Substitutions in an antibody Fv modelled against a YlzJ-like protein

Target, a YlzJ-like protein from Lysinibacillus (possibly one domain of it): MGRNLEQININFCEQNGDVIITYDINDSLAALIPNVGDVVNIDGNYRAVSERAFTYSPRTITVTIYLEEL

Starting antibody Fv, heavy and light variable domains: VH: DVKLQESGGGSVKLGGSLKLSCVVSGFDANDNLMSWVRQTPEKRLELVAVIAPFSFKKYYPDNVKGRFTISRDNAENTLYLQMSSLKSEDTALYYCARLNYDDASFDYWGQGTSVTVSS VL: DIQLTQSPASLAVSLGQRATISCRASQSLTDDDYNLLHWYQHKPGQPPKLLIKYASELESGVPARFSGSGSGTDFTLNIHPVEEEDTATYYCQHILDLPFTFGGGTKLEIK

In silico complex, binder last:
Amino acid sequence: MGRNLEQININFCEQNGDVIITYDINDSLAALIPNVGDVVNIDGNYRAVSERAFTYSPRTITVTIYLEEL
Amino acid sequence: DVKLQESGGGSVKLGGSLKLSCVVSGFDANDNLMSWVRQTPEKRLELVAVIAPFSFKKYYPDNVKGRFTISRDNAENTLYLQMSSLKSEDTALYYCARLNYDDASFDYWGQGTSVTVSS
Amino acid sequence: DIQLTQSPASLAVSLGQRATISCRASQSLTDDDYNLLHWYQHKPGQPPKLLIKYASELESGVPARFSGSGSGTDFTLNIHPVEEEDTATYYCQHILDLPFTFGGGTKLEIK
Repeated sequence: MGRNLEQININFCEQNGDVIITYDINDSLAALIPNVGDVVNIDGNYRAVSERAFTYSPRTITVTIYLEEL
Repeated sequence: DVKLQESGGGSVKLGGSLKLSCVVSGFDANDNLMSWVRQTPEKRLELVAVIAPFSFKKYYPDNVKGRFTISRDNAENTLYLQMSSLKSEDTALYYCARLNYDDASFDYWGQGTSVTVSS
Repeated sequence: DIQLTQSPASLAVSLGQRATISCRASQSLTDDDYNLLHWYQHKPGQPPKLLIKYASELESGVPARFSGSGSGTDFTLNIHPVEEEDTATYYCQHILDLPFTFGGGTKLEIK
């Protein structure tokens, strides 16, 4: 309980669940989380967001972003 | 040392286009939230654009959405703002700034580049 | 968008006295125990500089004569004692949601 400054953990993953990169961002920046269908550029490689999964814990929301090849 | 150096400002006619640049040194702009913030002639500060690490998302307030595009060049560690369909209210001093992930503060700023939109 | 209204628009304060700057938000910026508001100092010819985070946390390197308080929709920046180098425009900024907006600014002059 106590402190309620929330962070959003964003995991960018391969289809098999392997994590490519992660970020912890202030929850006020939630508008920057990619949506399904968005095209993202990771190190010059364009990928599409195929799925998002949300995991809720007491002080953290984890968003897992699954990426597919374009 | 951290330095952000804007350039590309100038005078442009209503409806015109202009591309601003910001050379970043002292950190990797690609792995950070980067933004453009402008100061109007009335001395108001306004967020103009945000780009997420690795360009995985871009954000624009409604008043510039569809007219402005933020981008970056990883090889040159340079941030850009492409402005089009310019209006008189876009006259401002444009700063590039880093937006801190952790606390959502603007913790590093350049000195700004001036844009004047005239009829 | 959240509106932040600062008052006064300008003030002149004698050296060594107290300057009090107000920021009022169009909706509450309090999320549980956290006040989602930052303060910046903007001196002419320099970029803005972060002073205070979360309404009351002094940024590293900021003199203790700066302090912030408030909650909900009403926030205050205090400078005491005011020194000559404090001549600047002060801005509040909310961090509730994008787009982050700024107050209209309060210009402080030393008389």

The site combined a largely hydrophobic surface with polar edges. In the starting model, heavy-chain CDR-H2 lay against the target's Phe12, Ile21, Tyr23, Leu32, Pro34, Val40 and Ile42 and reached its Asp38. CDR-H3 ran beside the target strand from Tyr23 to Asn26, while the light chain met target residues Arg3 to Leu5, Ser28, Leu29 and Leu32. Residues are numbered sequentially along each chain, without an antibody numbering scheme. All structures and effects described here came from computation, and none was measured in an experiment.

Trial 1 was heavy-chain Y101I. In CDR-H3, Tyr101 packed against the target's Tyr23 and Ile25 and formed a backbone-to-backbone hydrogen bond with its Asn26. The substitution was predicted to be tolerated, with no clear gain, and the starting design was retained. Isoleucine kept these contacts, which suggested that another bulky hydrophobic side chain could do the packing without an aromatic ring.

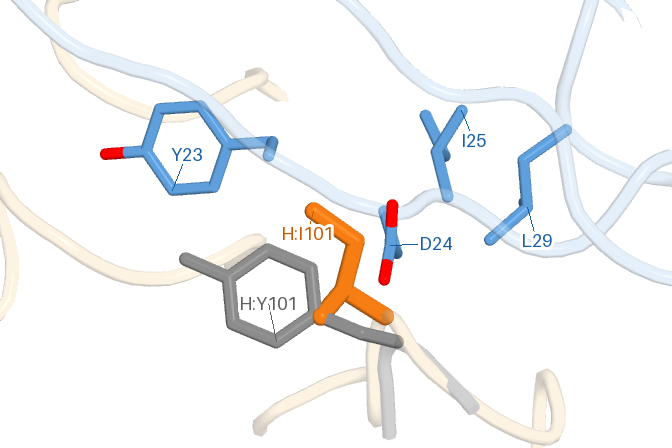
Heavy-chain Y101I near target Tyr23, Asp24, Ile25 and Leu29, with the old side chain in gray, the new one in orange and target residues in blue. Here and below, any dashes link polar atoms that lie close in one sampled model; the description keeps to bonds found in a majority of the models.

Trial 2 was heavy-chain A104G, also in CDR-H3, where the alanine only grazed target Ser28. Predicted affinity fell, and the glycine was dropped. It made no steady contact, and heavy-chain Asp31 and Tyr101 both lost their contacts with target Tyr23, although Tyr101 picked up target Asp24. Glycine frees the backbone, so the methyl group may have mattered more for the shape of the loop than for touching the target.

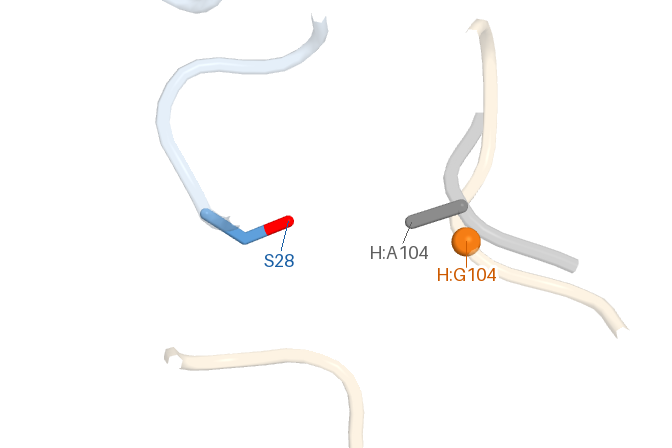
Heavy-chain A104G beside target Ser28.

Trial 3 combined heavy-chain K57Y + light-chain Y54H. Lys57, in CDR-H2, lay against target Leu32 and formed a salt bridge with target Asp38, while Tyr54, in CDR-L2, rested on target Leu5. The pair was predicted to be severely damaging and was discarded. The variant could not be placed on the target with confidence, leaving no new contacts to interpret. Removing the positive charge opposite Asp38 was a plausible cause, but the light-chain substitution could also have contributed.

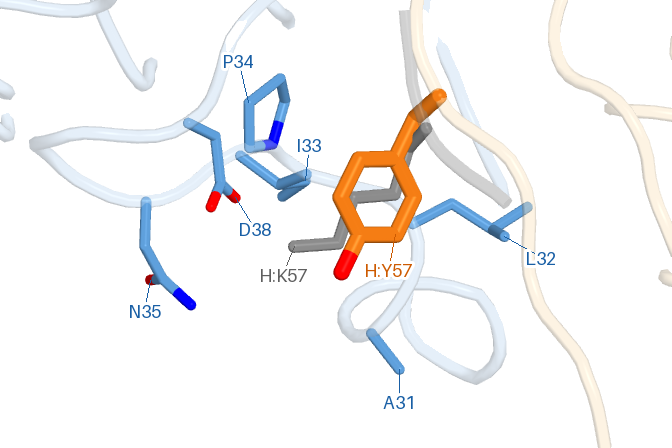
Heavy-chain K57Y with target Ala31 through Asn35 and Asp38.

Trial 4 combined heavy-chain N30K + light-chain Y34Q. Asn30, in CDR-H1, brushed target Asp43, and Tyr34, in CDR-L1, covered the target's Arg3, Asn4 and Leu5. Predicted affinity was essentially unchanged, so neither was kept. The lysine stayed at the fringe of Asp43, the glutamine only skimmed target Glu6, and light-chain Tyr54 lost target Leu5. Packing on the target's N-terminal segment seemed to count for little in this design, unless the two effects offset each other.

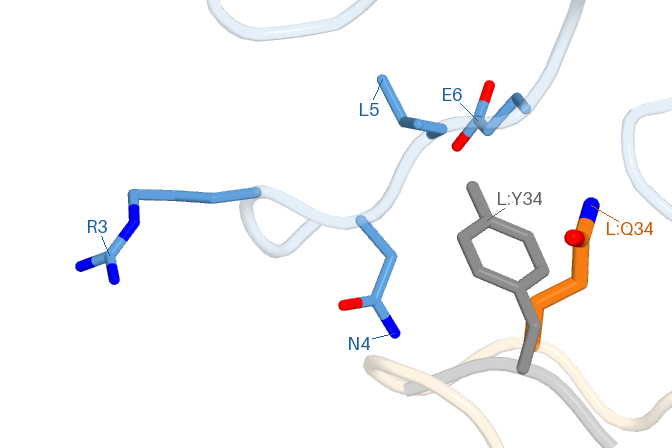
Light-chain Y34Q with target Arg3, Asn4, Leu5 and Glu6.

Trial 5 combined heavy-chain D102Y + light-chain I95K. Asp102, in CDR-H3, made backbone hydrogen bonds to target Gln7 and Asn26, and Ile95, in CDR-L3, had only a glancing contact with target Ser28. Together they were predicted to improve binding, and the variant became the best design so far. Tyr102 preserved the backbone bonds and laid its ring against Gln7. Lys95 formed hydrogen bonds with the target's Asn26 and the backbone at Ser28, although some heavy-chain contacts with target Tyr23 and Ile25 were lost. Both substitutions made the antibody less negative near an acidic part of the target, which may have helped, but their shares could not be separated.

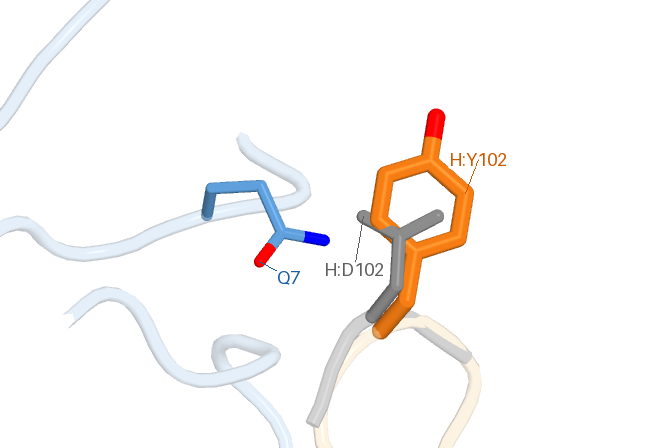
Heavy-chain D102Y beside target Gln7.

Trial 6 was heavy-chain L99E, at the base of CDR-H3, where the leucine lightly touched target Leu29. Predicted affinity fell sharply, and Leu99 stayed. The glutamate was just as marginal a contact, but heavy-chain Phe56 came away from target Phe12, Pro34 and Val40, while heavy-chain Asn30 engaged target Asn41. A charge in hydrophobic surroundings is costly to strip of water, and it may also have disturbed the support for the neighbouring loops.

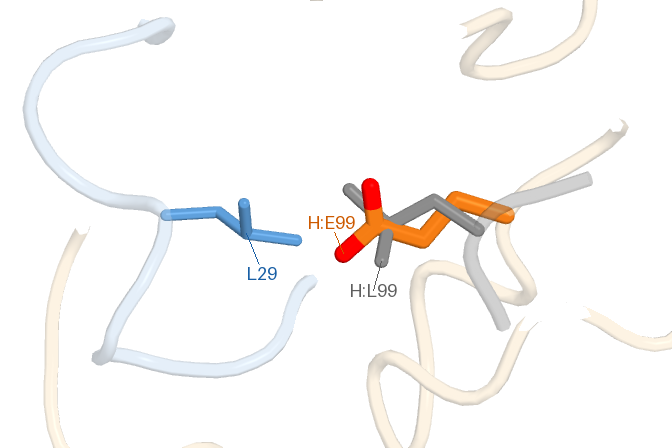
Heavy-chain L99E beside target Leu29.

Trial 7 combined heavy-chain F56Y + light-chain L96E. Phe56, in CDR-H2, sat against target Phe12, Pro34 and Val40, whereas Leu96, in CDR-L3, hardly reached target Ser28. This combination was predicted to be advantageous, and both substitutions were carried forward. Tyr56 kept the ring's contacts, extended its packing to target Tyr23 and Leu32, and formed hydrogen bonds with Tyr23 and the Leu32 backbone. Glu96 remained peripheral. A hydroxyl finding polar partners within a hydrophobic patch was an attractive explanation, though neither substitution was tested alone.

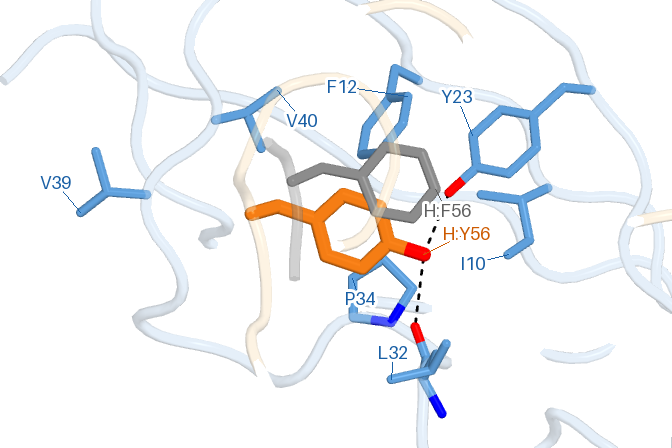
Heavy-chain F56Y among target Ile10, Phe12, Tyr23, Leu32, Pro34, Val39 and Val40.

Trial 8 was heavy-chain K57R. The lysine still lay on target Leu32 and paired with target Asp38. Predicted affinity rose, and Arg57 joined the best design so far. Arginine retained both interactions, packed against Asp38 and added a hydrogen bond to the backbone of target Ile33. Its broad guanidinium group probably suited a spot offering both a carboxylate and a backbone partner. Elsewhere, heavy-chain Leu33 met target Leu29, and light-chain Leu98 left target Leu32.

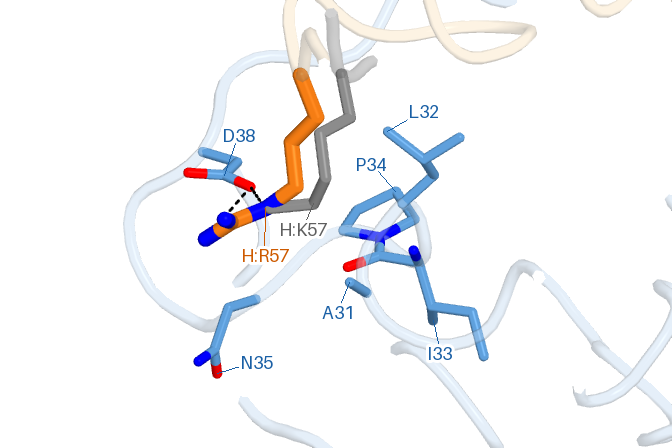
Heavy-chain K57R with target Ala31 through Asn35 and Asp38.

Trial 9 combined light-chain L36Y + F100S. Leu36, in CDR-L1, just reached target Glu6, and Phe100, in CDR-L3, packed on target Ser28 and Leu29. The variant was predicted to impair binding greatly and was set aside. Tyr36 gained packing on Glu6, but Ser100 had no lasting contact with the target. Loss of the large ring over Leu29 was the likelier cause, although crowding by the new tyrosine could not be excluded.

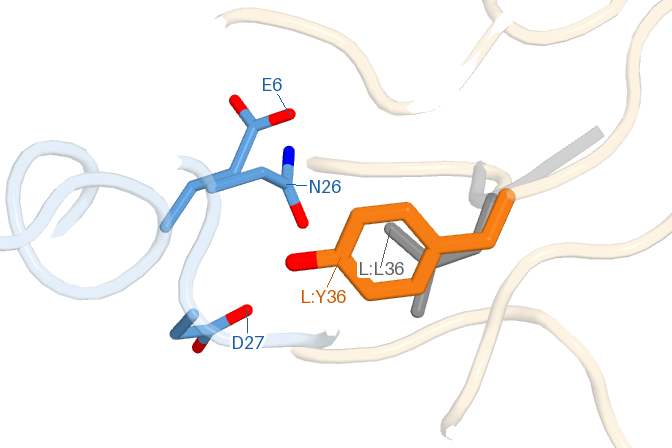
Light-chain L36Y with target Glu6, Asn26 and Asp27.

Trial 10 was heavy-chain R57W, replacing the arginine that engaged target Leu32, the Ile33 backbone and Asp38. A steep fall in predicted affinity followed, and arginine was retained. Tryptophan still packed on Leu32 and Asp38 and made a hydrogen bond to the backbone of target Ala31, but the salt bridge was gone. Heavy-chain Phe54 also lost a backbone hydrogen bond that it had by then acquired with target Asn41. Bulk apparently could not replace positive charge here, in keeping with the earlier variant containing Tyr57.

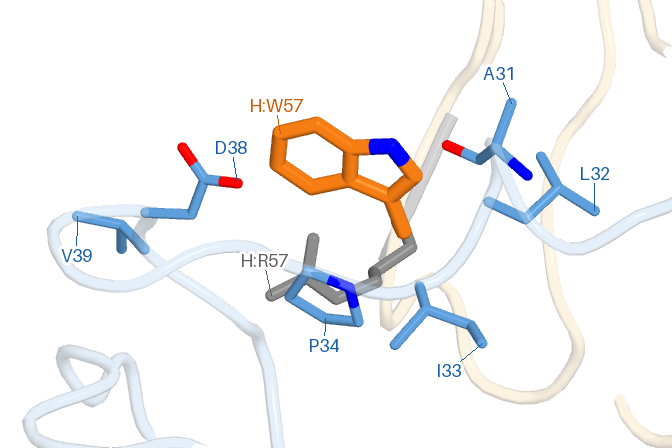
Heavy-chain R57W with target Ala31 through Pro34, Asp38 and Val39, the old binder superimposed on the new pose.

Trial 11 combined heavy-chain F54N + R57V in CDR-H2. Phe54 lay against target Phe12, Ile21 and Tyr23 and paired its backbone with that of target Asn41, while Arg57 bridged target Leu32, Ile33 and Asp38. The two were predicted to be damaging and were not adopted. Asn54 touched and hydrogen-bonded to Tyr23 but gave up the other contacts, and Val57 reached only Leu32. The loss of hydrophobic cover, the loss of the salt bridge, or both could have been responsible.

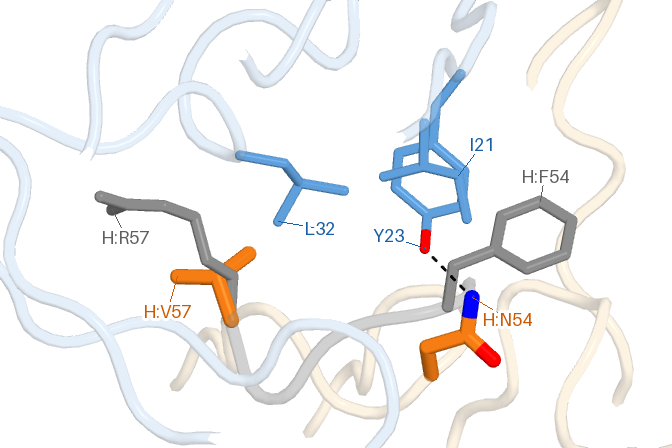
Heavy-chain F54N + R57V with target Ile21, Tyr23 and Leu32, the old binder superimposed on the new pose.

Trial 12 combined heavy-chain L33K + light-chain Y34D. Leu33, in CDR-H1, packed on target Leu29, and Tyr34 now rested on target Glu6. Predicted binding was strongly impaired, and the best design so far stood. No reliable arrangement of the complex emerged. A lysine facing a leucine and an aspartate facing a glutamate were both plausible mismatches. The earlier tolerance of the variant with neutral Gln34 did not show that a negative charge would fit there.

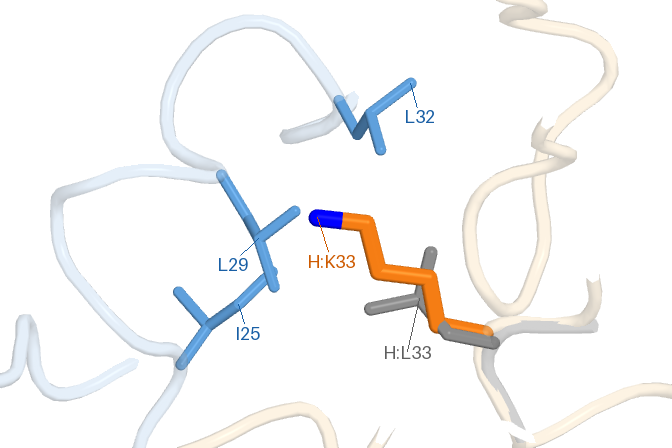
Heavy-chain L33K with target Ile25, Leu29 and Leu32, the variant superimposed on the earlier design's pose.

Trial 13 combined heavy-chain Y56V + light-chain E59V. In the current model Tyr56 had moved from its earlier patch to target Val39 and Tyr46, while Glu59, in CDR-L2, had no steady target contact. The pair was predicted to be highly damaging and was left out. Val56 packed on Val39 and formed a backbone hydrogen bond with it but did not reach Tyr46, and Val59 stayed off the target. Losing the aromatic ring was the more direct explanation, though an indirect light-chain effect remained possible.

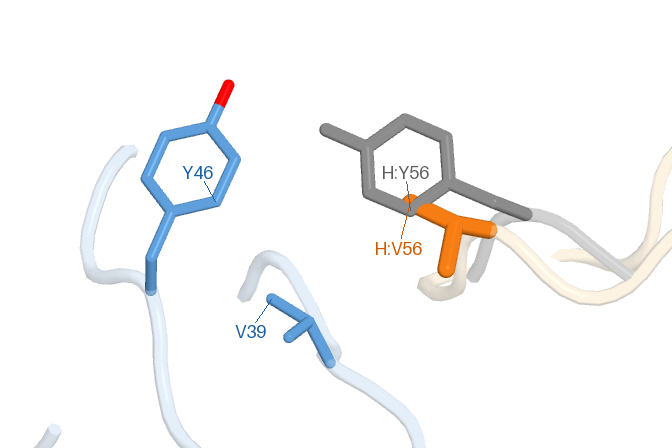
Heavy-chain Y56V with target Val39 and Tyr46.

Trial 14 was light-chain D32S, at a CDR-L1 position with no persistent target contact. It was predicted to be neutral and was not carried forward. Serine likewise stayed clear of the target. Heavy-chain Arg57 lost its hydrogen bond to the target's Ile33 backbone without an evident penalty, suggesting that this bond was less important than its salt bridge.

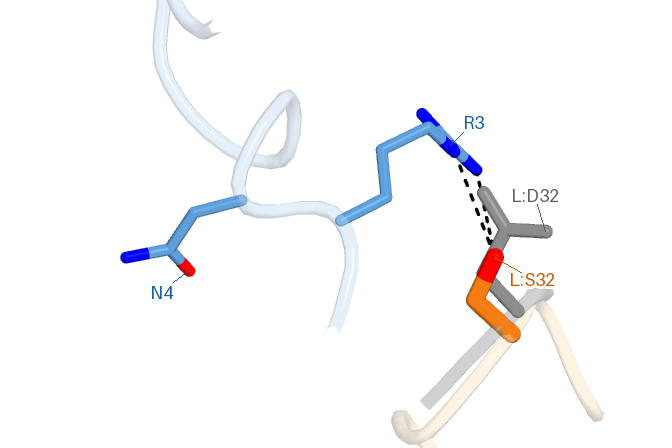
Light-chain D32S with target Arg3 and Asn4.

Trial 15 was heavy-chain P53I, in CDR-H2, where proline packed on target Tyr23. The substitution was predicted to improve binding and was kept. Isoleucine held the same contact, neighbouring Phe54 reached target Ile42, and heavy-chain framework residue Asn74 formed a hydrogen bond with target Tyr46. Light-chain Leu98 lost target Leu29. Since position 53 gained no new partner, the benefit may have come from releasing proline's backbone constraint and letting the loop settle.

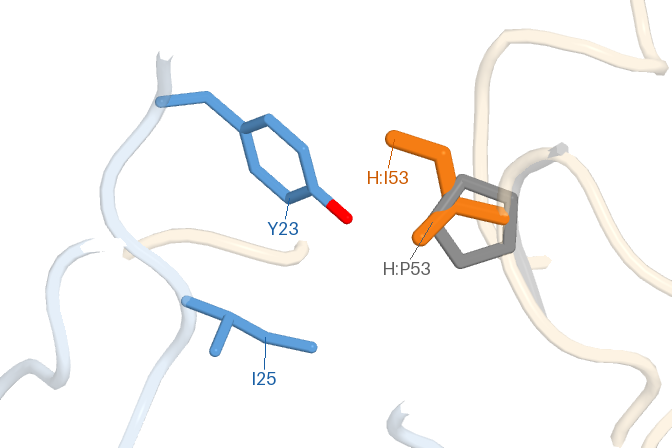
Heavy-chain P53I with target Tyr23 and Ile25.

This was the best design overall, carrying heavy-chain P53I + F56Y + K57R + D102Y and light-chain I95K + L96E. Its predicted binding was far better than that of the start, and its interface was modelled with confidence.

Final design: VH: DVKLQESGGGSVKLGGSLKLSCVVSGFDANDNLMSWVRQTPEKRLELVAVIAIFSYRKYYPDNVKGRFTISRDNAENTLYLQMSSLKSEDTALYYCARLNYYDASFDYWGQGTSVTVSS VL: DIQLTQSPASLAVSLGQRATISCRASQSLTDDDYNLLHWYQHKPGQPPKLLIKYASELESGVPARFSGSGSGTDFTLNIHPVEEEDTATYYCQHKEDLPFTFGGGTKLEIK

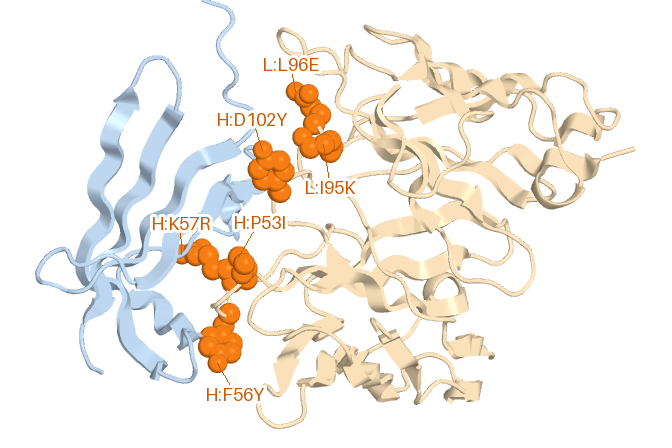
The final complex, with the target in pale blue, the binder in pale orange and side chains that differ from the start as orange spheres.

The predictions favored a hydrophobic CDR-H2 with a well-placed positive charge. Heavy-chain Ile53 and Phe54 together covered the target's Phe12, Ile21, Tyr23 and Ile42, and tyrosine was favored at position 56, although its partners varied between models. The clearest single-position preference was at heavy-chain 57, opposite target Asp38, where arginine outperformed lysine and every variant with an uncharged residue fared worse.

Along the target strand from Tyr23 to Asn26, the favored designs kept the CDR-H3 backbone hydrogen bonds and a bulky hydrophobic residue at heavy-chain 101. Heavy-chain Tyr102 and light-chain Lys95 were favored as a pair, with the lysine forming a salt bridge to target Glu6 in the final model. Around target Leu29, the predictions favored keeping heavy-chain Leu33 and Leu99 and light-chain Phe100. They argued against glutamate at heavy-chain 99 and glycine at heavy-chain 104 and, less certainly because the substitutions came in pairs, against lysine at heavy-chain 33, aspartate facing target Glu6, and small side chains in place of the rings at heavy-chain 54 and 56 or light-chain 100.